# Side-chain changes in a minibinder against a bacterial nucleotidyltransferase

Target, a bacterial nucleotidyltransferase or one domain of it: MNRERIKEIYLDYKKALERLKAALNEDTAKGSIIVDGTIQRFEFCFELAWKLAKALLSFGGIEAGTPRMVVKEAHQANLIKDGQGWIDMLEDRNKTSHIYDEKQALRIYKKIKGSHFKLLSNFCKAVDTDAL

Starting minibinder, 83 residues: SLLEELRGLSDREAAERFEREWLRFRARMARRKAERGPLSEREEEAVKRASRLFLQFVPISPKPQSKEERESIVREFEEILNQ

Predicted starting complex, target first:
């Protein structure tokens, strides 16, 4: 049982979400650094989210080795509710490695603010570490 | 039955009781695999179904679940245990 590891990932995830939320509350008119910083914090949040989901699945005896498989298995196990939303989020996470200009960065920023942050926040709320 | 044992327990106590039975099931399947070789495709699917039911029943699952949903999960798990 890797309960201690799950708790450690969860605490890091919760802190990362607080930092992402703070960036999303900043005014993007202040400069492109707000958009770039939000994307960087989103990347870190997504990394921790899928690793937390992987650890929870492993706790239940289900192994999944890639982010896409983790999202699929977590949805089938009812750990996450919106499987397509999580796949869209994974696709946007993959795009962050190939941002070429400010317009592309702003499109991803808007998806984070409008959709992805809510999915990440809901997953954080769904995990009950006291049961662990 | 496991369902009858879980009635009257708090959600935490019920989850702990379910986990103990799930761990026993996993140990049984591990012994079966060691004694008889690789599990069949049907047996592997049953193990995966049992794992998903465990994850849906314990408190780390999305809340709230209705009493009917929780009892359905327990009944399906018992069916797997008895096969």
């Amino acid at each position: 049982m890797n309960r201690e590891r799950i708790k450690e990932i969860y605490l890091d995830y919760k802190k990362a979400l607080e930092r992402l939320k703070a960036a999303l509350n900043e005014d993007t008119a202040k400069g492109s650094i707000i958009v770039d910083g939000t994307i960087q914090r989103f990347e870190f949040c997504f990394e921790l989210a899928w690793k937390l989901a992987k650890a929870l699945l492993s706790f239940g005896g289900i192994e999944a080795g890639t982010p896409r498989m983790v999202v699929k298995e977590a949805h089938q196990a009812n750990l996450i509710k919106d499987g397509q939303g999580w796949i869209d989020m994974l696709e946007d996470r993959n795009k962050t490695s190939h941002i070429y200009d400010e317009k592309q960065a702003l499109r991803i920023y808007k998806k984070i603010k409008g959709s992805h942050f809510k999915l990440l926040s809901n997953f954080c709320k769904a995990v009950d570490t006291d049961a662990l | 039955s496991l369902l009858e044992e879980l009635r009257g327990l708090s959600d935490r106590e019920a989850a702990e009781r379910f986990e103990r039975e799930w761990l026993r099931f996993r140990a049984r399947m591990a012994r079966r695999k060691a004694e008889r070789g690789p599990l069949s495709e049907r047996e592997e699917e049953a193990v995966k179904r049992a794992s998903r039911l465990f994850l849906q029943f314990v408190p780390i699952s999305p809340k709230p679940q209705s009493k009917e949903e929780r009892e359905s999960i327990v009944r399906e798990f018992e069916e797997i245990l008895n096969q």

The site centres on target Leu56, Leu57, Phe59, Gly60 and Ala77, a nonpolar patch covered by the binder's third helix and the following loop. At its edges, binder Lys48 and Arg52 form salt bridges with target Glu73, and binder Glu19 pairs with target Arg3.

All structures and shifts in binding are computed predictions, unconfirmed by measurement. Each mutant is made from and compared with the template, the best design so far.

## Leu55Met

Binder Leu55, in the third helix, rests against target Leu57, Gly60 and Ala77. It is changed to methionine, and the predicted grip is thereby loosened. The mutant cannot be placed reliably on the target, but a flexible, unbranched chain may fit this patch poorly. Leu55 stays.

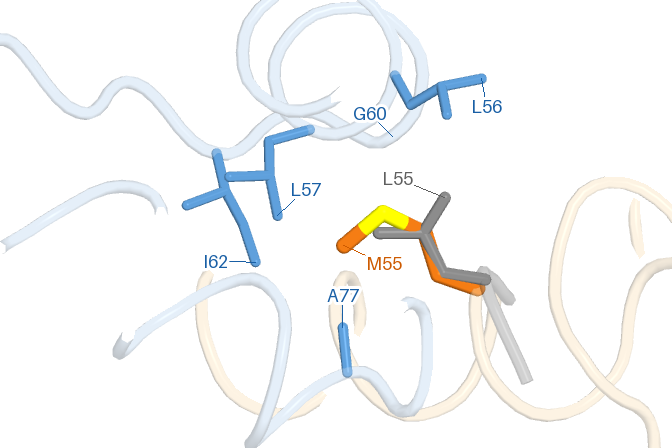
Leu55Met, with the old side chain gray, the new one orange, and target Leu56, Leu57, Gly60, Ile62 and Ala77 blue. These views use one predicted model apiece and draw its polar contacts as dashes; the description keeps to bonds found in a majority of the models.

## Pro62Ala

Binder Pro62 lies in the loop after the third helix, without lasting target contact. The alanine mutant's predicted binding is on par with the template's. Ala62 only grazes target Ala126 and Asp128, probably too lightly to matter, and is not kept.

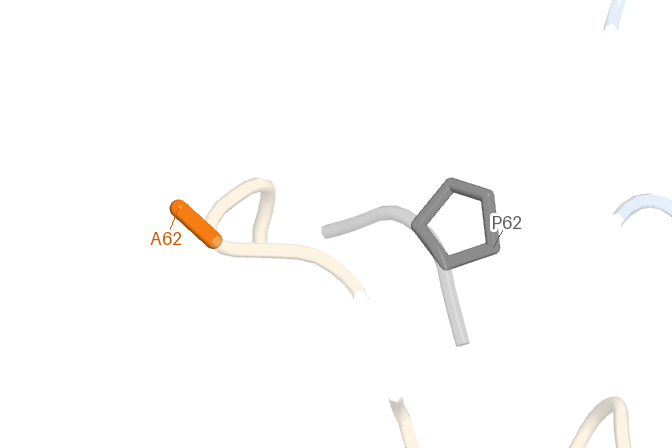
Pro62Ala, with the old binder laid onto the new pose and no target residue near enough to draw.

## Pro59Leu and Ser61Lys

Binder Pro59 ends the third helix against target Ala131, while binder Ser61, in the loop, brushes target Ala126. Changing them to leucine and lysine seems to enhance affinity in the prediction, and this mutant becomes the template.

Leu59 lies against target Leu56 and Phe59 and forms a backbone-to-backbone hydrogen bond with target Asp128. Lys61 still only brushes Ala126. Leucine offers more nonpolar surface and the backbone NH that proline lacks, but this mutant alone cannot divide the credit between the changes.

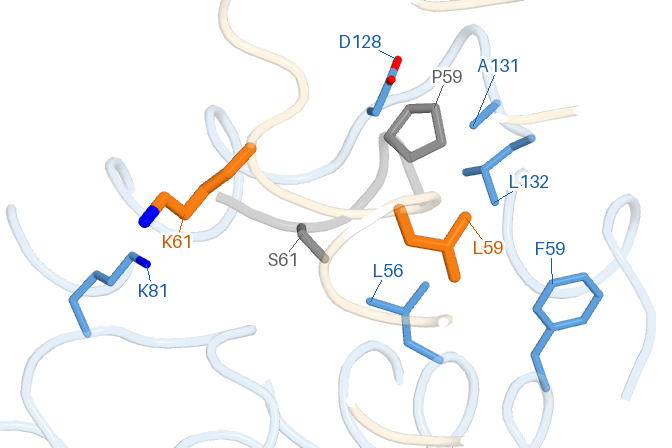
Pro59Leu and Ser61Lys, with target residues including Leu56, Phe59, Asp128 and Ala131.

## Glu69Asp

Binder Glu69, in the fourth helix, has no stable target contact. Put simply, aspartate is predicted to make the binder stick just as before. Asp69 likewise finds no partner, though binder Lys48 now meets target Ile62. The template is unchanged.

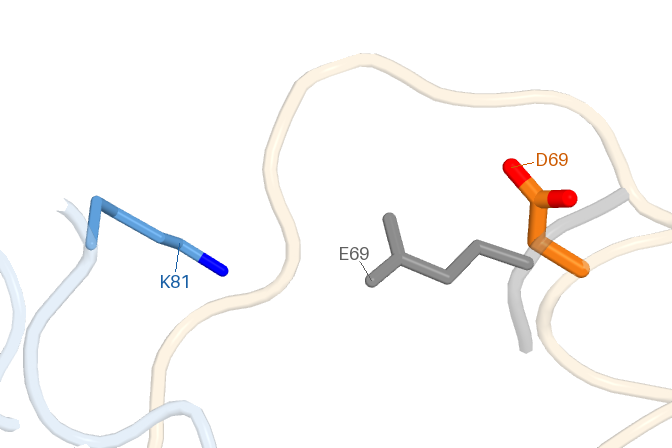
Glu69Asp, with target Lys81.

## Asp11His

Binder Asp11, in the second helix, does not engage the target. Carrying histidine there, the mutant is predicted to be a stronger binder than the template, and replaces it. His11 makes no steady contact either. Elsewhere, binder Lys48 meets target Ile62, and binder Lys63 gains packing and a salt bridge with target Asp128. Any benefit is presumably indirect.

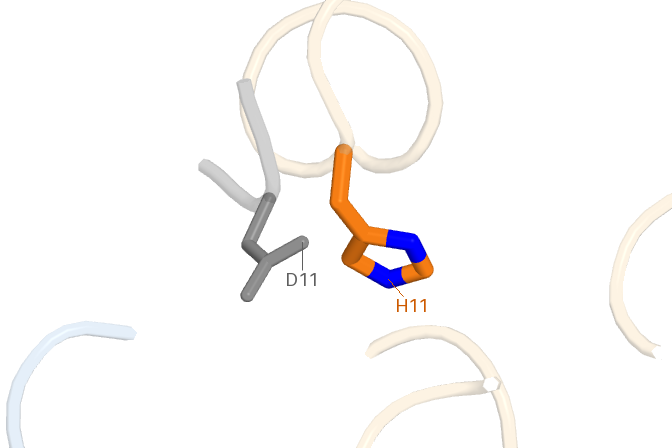
Asp11His, with no target residue close enough to show.

## Lys61His

In the current template, binder Lys61 leans on target Asp128 and shares a backbone hydrogen bond with target Ala126. It is altered to histidine, and the modelled grip is greatly loosened.

The backbone bond survives, but binder residues 61 and 63 both lose Asp128, and Lys48 leaves target Ile62. New contacts from binder Leu59 to target Leu56 and Leu132 do not compensate. A long, positive side chain probably suits the acidic Asp128 better than a mostly neutral ring. Lys61 stays.

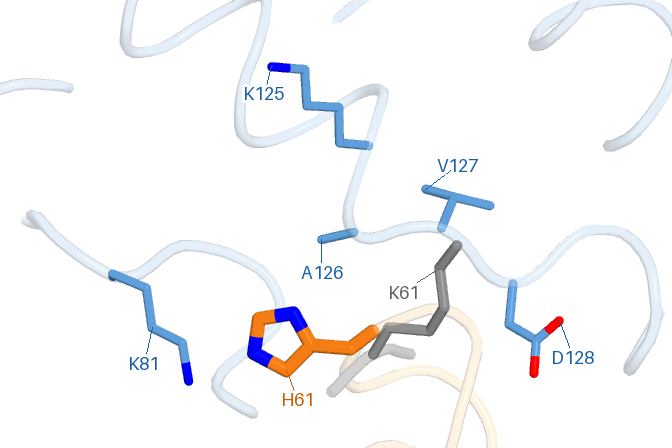
Lys61His, with target Lys81 and Lys125 through Asp128.

## Lys48Val

Binder Lys48, in the third helix, touches target Ile62 and pairs with target Glu73. The valine mutant's computed binding is weaker than the template's. Val48 scarcely reaches Ile62 and cannot form the salt bridge, which likely explains the loss. Lysine is retained.

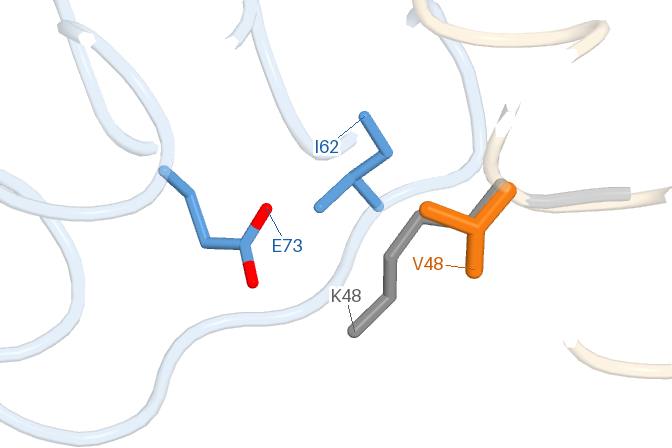
Lys48Val, with target Ile62 and Glu73.

## Leu59Asn

Binder Leu59 here contacts target Phe59 and Ala131 and bonds to the backbone of target Asp128. Asparagine seems to diminish predicted affinity sharply. Asn59 merely skims Ala131, and the binder shifts: its Ile60 takes over the Asp128 bond, its Leu55 leaves target Leu57, and its Lys61 loses the bond to target Ala126. A polar amide appears ill suited to this nonpolar surface. Leu59 stays.

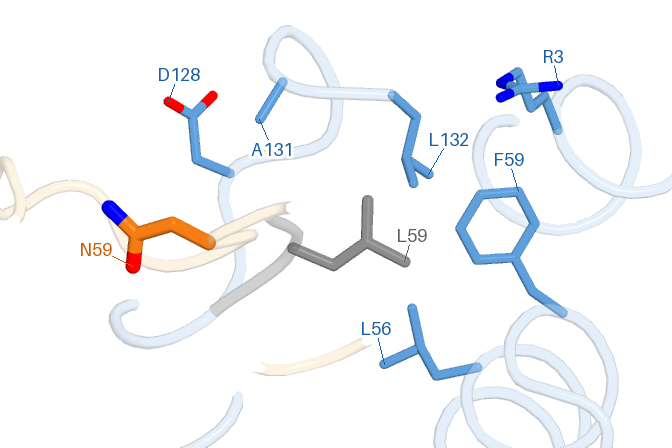
Leu59Asn, with target residues including Leu56, Phe59, Asp128 and Ala131.

## Glu19Trp

Binder Glu19, in the second helix, forms a salt bridge with target Arg3. With tryptophan, the binder is expected to stick about as tightly as before. Trp19 lies against target Arg3 and Phe59, and binder Leu59 reaches target Leu132. Added packing may offset the lost charge pair. The change is not adopted.

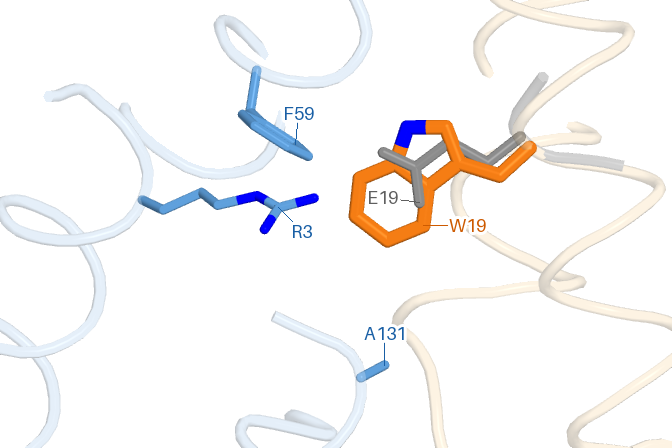
Glu19Trp, with target Arg3, Phe59 and Ala131.

## Lys61Ser

Binder Lys61, which contacts target Asp128 and bonds to target Ala126, reverts to serine. Carrying this change, the mutant is predicted to be a far weaker binder than the template. Ser61 only grazes target Lys125, Ala126 and Asp128, and binder Lys48 and Lys63 lose packing. The reversion isolates Lys61 and suggests that it contributes in its own right, perhaps through reach and charge. It is retained.

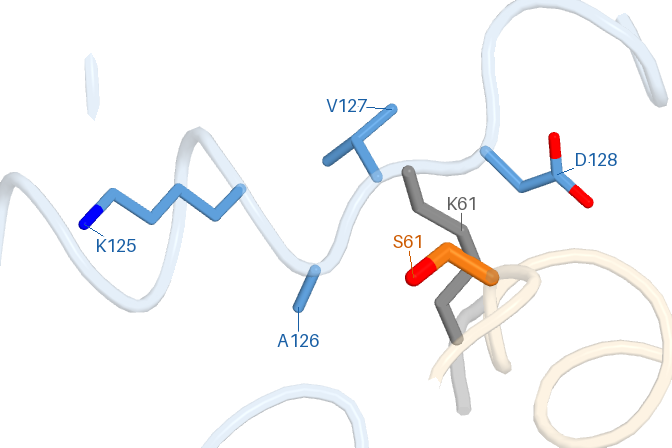
Lys61Ser, with target Lys125, Ala126, Val127 and Asp128.

## Arg26Ile

Binder Arg26, in the second helix, lightly touches target Phe59 and Gly61. It is changed to isoleucine, and the computed grip is thereby loosened. Ile26 has no lasting contact, possibly because it is too short. Arg26 stays.

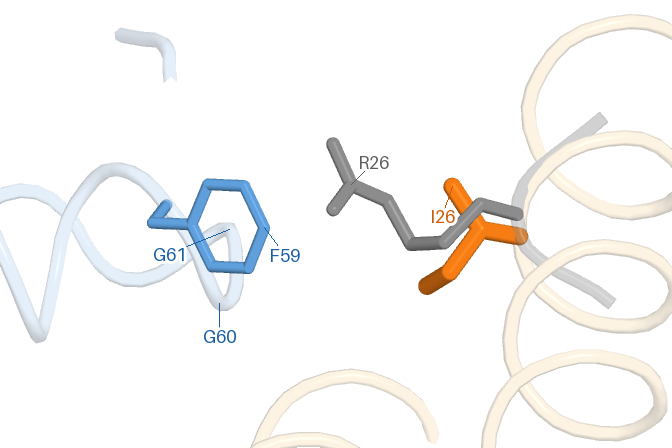
Arg26Ile, with target Phe59, Gly60 and Gly61.

## Arg32Lys

Binder Arg32, also in the second helix, has no steady partner on the target. The lysine mutant's predicted binding roughly matches the template's. Lys32 keeps the charge and is equally unengaged, which probably explains the result. The template stands.

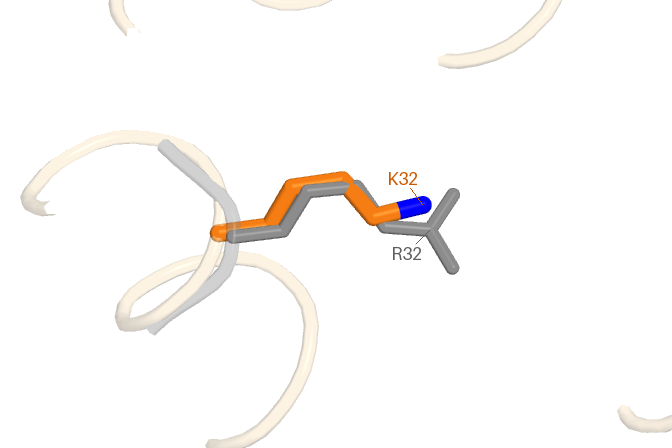
Arg32Lys, with no target residue within drawing range.

## Leu55Ile

Binder Leu55 now rests on target Leu57 and Gly60. Isoleucine seems to enhance modelled affinity and enters the template. Ile55 keeps those contacts and adds target Ala77 and Leu79. Since leucine, isoleucine and methionine are all nonpolar and similar in size, shape probably decides, with branching near the backbone fitting best.

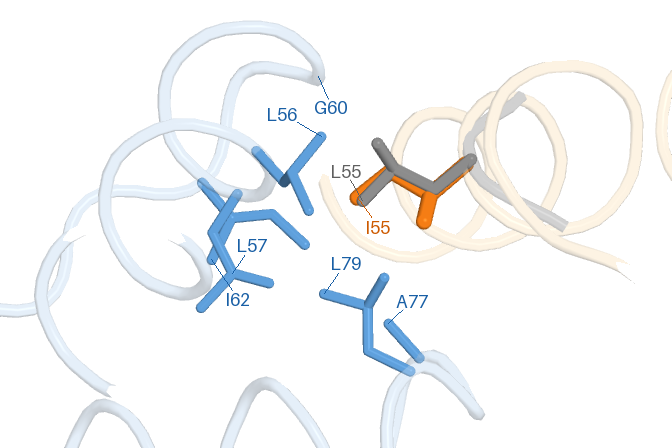
Leu55Ile, with target residues including Leu57, Gly60, Ala77 and Leu79.

## Ser72Gln

Binder Ser72, in the fourth helix, makes no stable target contact. Put simply, glutamine is predicted to make the binder stick more tightly, and it is carried forward. Gln72 has no steady contact either. Binder Leu59 gains target Leu56, while binder Lys63 loses its salt bridge to target Asp128. These contacts do not clearly explain the gain.

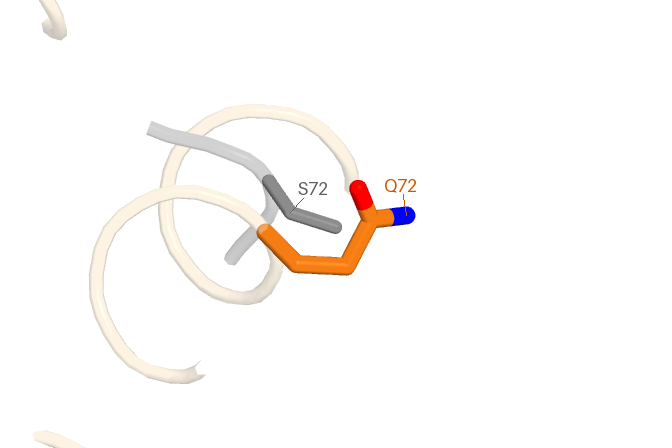
Ser72Gln, with no target residue near enough to appear.

## Lys63Ser

Binder Lys63, in the loop, now sits near the like charge of target Lys81. Carrying serine, the mutant is expected to bind much as the template does. Ser63 has no lasting contact, and binder Lys61 gains a hydrogen bond to the backbone of target Lys125. Any relief of repulsion appears unimportant, and Lys63 remains.

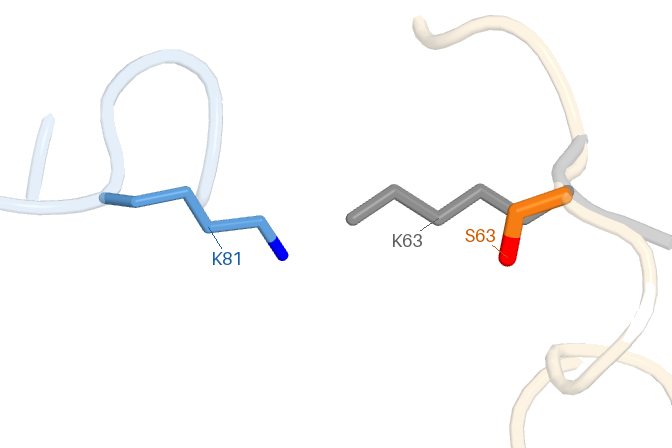
Lys63Ser, with target Lys81.

## Arg26Met

Binder Arg26 here brushes target Gly60 and Gly61. It is altered to methionine, and the predicted grip is greatly loosened. Met26 makes no steady contact, and binder Leu59 loses target Leu56, although binder Lys63 regains its salt bridge. Both nonpolar replacements fare poorly, so arginine's charge may matter, but its faint contacts do not explain so large a loss. Arg26 stays.

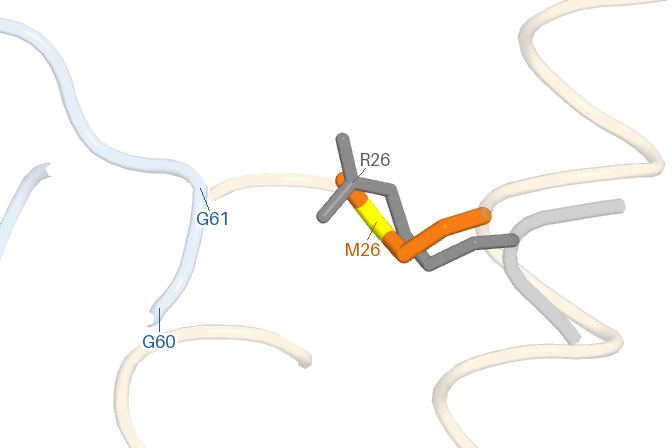
Arg26Met, with target Gly60 and Gly61.

## Leu59Ala

Binder Leu59 lies against target Leu56 and Phe59, its backbone bonded to target Asp128. The alanine mutant's computed binding is far weaker than the template's. Ala59 keeps the bond but loses the packing. Binder Ile55 also leaves target Ala77, while binder Lys61 gains target Val127. The backbone bond thus appears insufficient without nonpolar bulk. Leucine is kept.

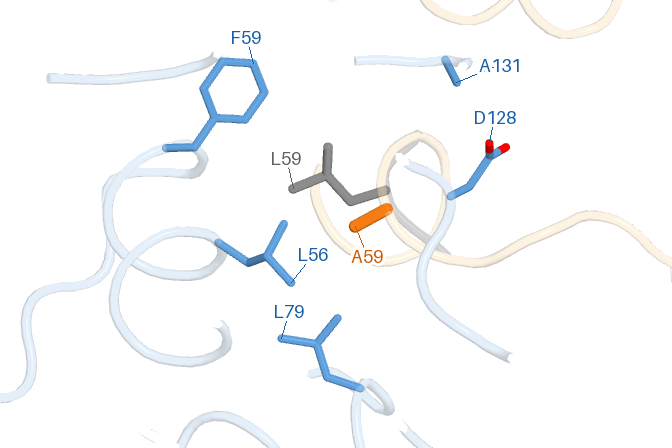
Leu59Ala, with target Leu56, Phe59, Leu79, Asp128 and Ala131.

## Leu59Val

Binder Leu59, with the same contacts to target Leu56, Phe59 and Asp128, becomes valine. This seems to diminish predicted affinity, though less than alanine does. Val59 keeps those partners, and binder Lys61 gains target Lys125 and Val127, but binder Gln56 loses target Ala77. The shorter side chain probably fills the space less fully. Leu59 stays.

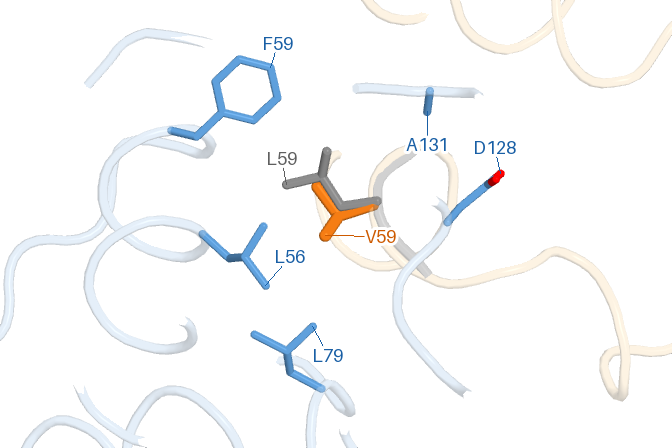
Leu59Val, with target Leu56, Phe59, Leu79, Asp128 and Ala131.

## The final design and what the target favors

The best design is the template established by Ser72Gln: SLLEELRGLSHREAAERFEREWLRFRARMARRKAERGPLSEREEEAVKRASRLFIQFVLIKPKPQSKEEREQIVREFEEILNQ

It carries Asp11His, Leu55Ile, Pro59Leu, Ser61Lys and Ser72Gln. It is predicted to bind far better than the starting design, and its interface is modelled with confidence.

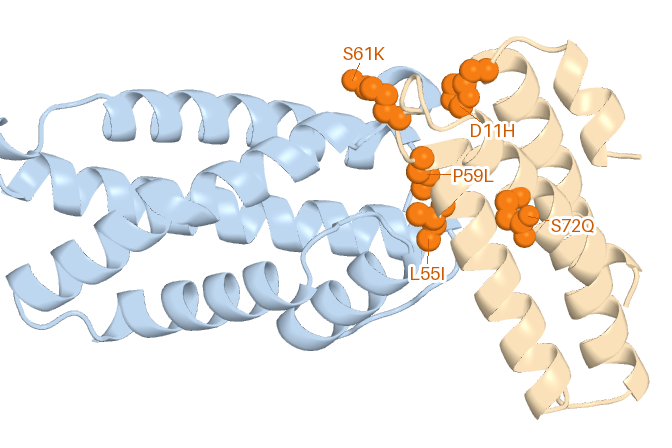
The final complex, with the target pale blue, the binder pale orange and side chains that differ from the start as orange spheres.

The predictions favor closely fitted nonpolar side chains at the centre: isoleucine at binder position 55, against target Leu57, Gly60, Ala77 and Leu79, and leucine at 59, against target Leu56 and Phe59. Around them they favor long, positive side chains: binder Lys61 beside target Asp128, binder Lys48 paired with target Glu73, and, for less clear reasons, binder Arg26. Binder Trp22, Ser51, Arg52, Phe54, Gln56 and Ile60 also line the interface but are untested. Binder His11 and Gln72 are favored without steady contact, while positions 19, 32, 62, 63 and 69 tolerate the changes tried.

In the binder, the predictions argue against methionine at 55, smaller or polar residues at 59, and trading the positive side chains at 26, 48 or 61 for shorter, uncharged ones.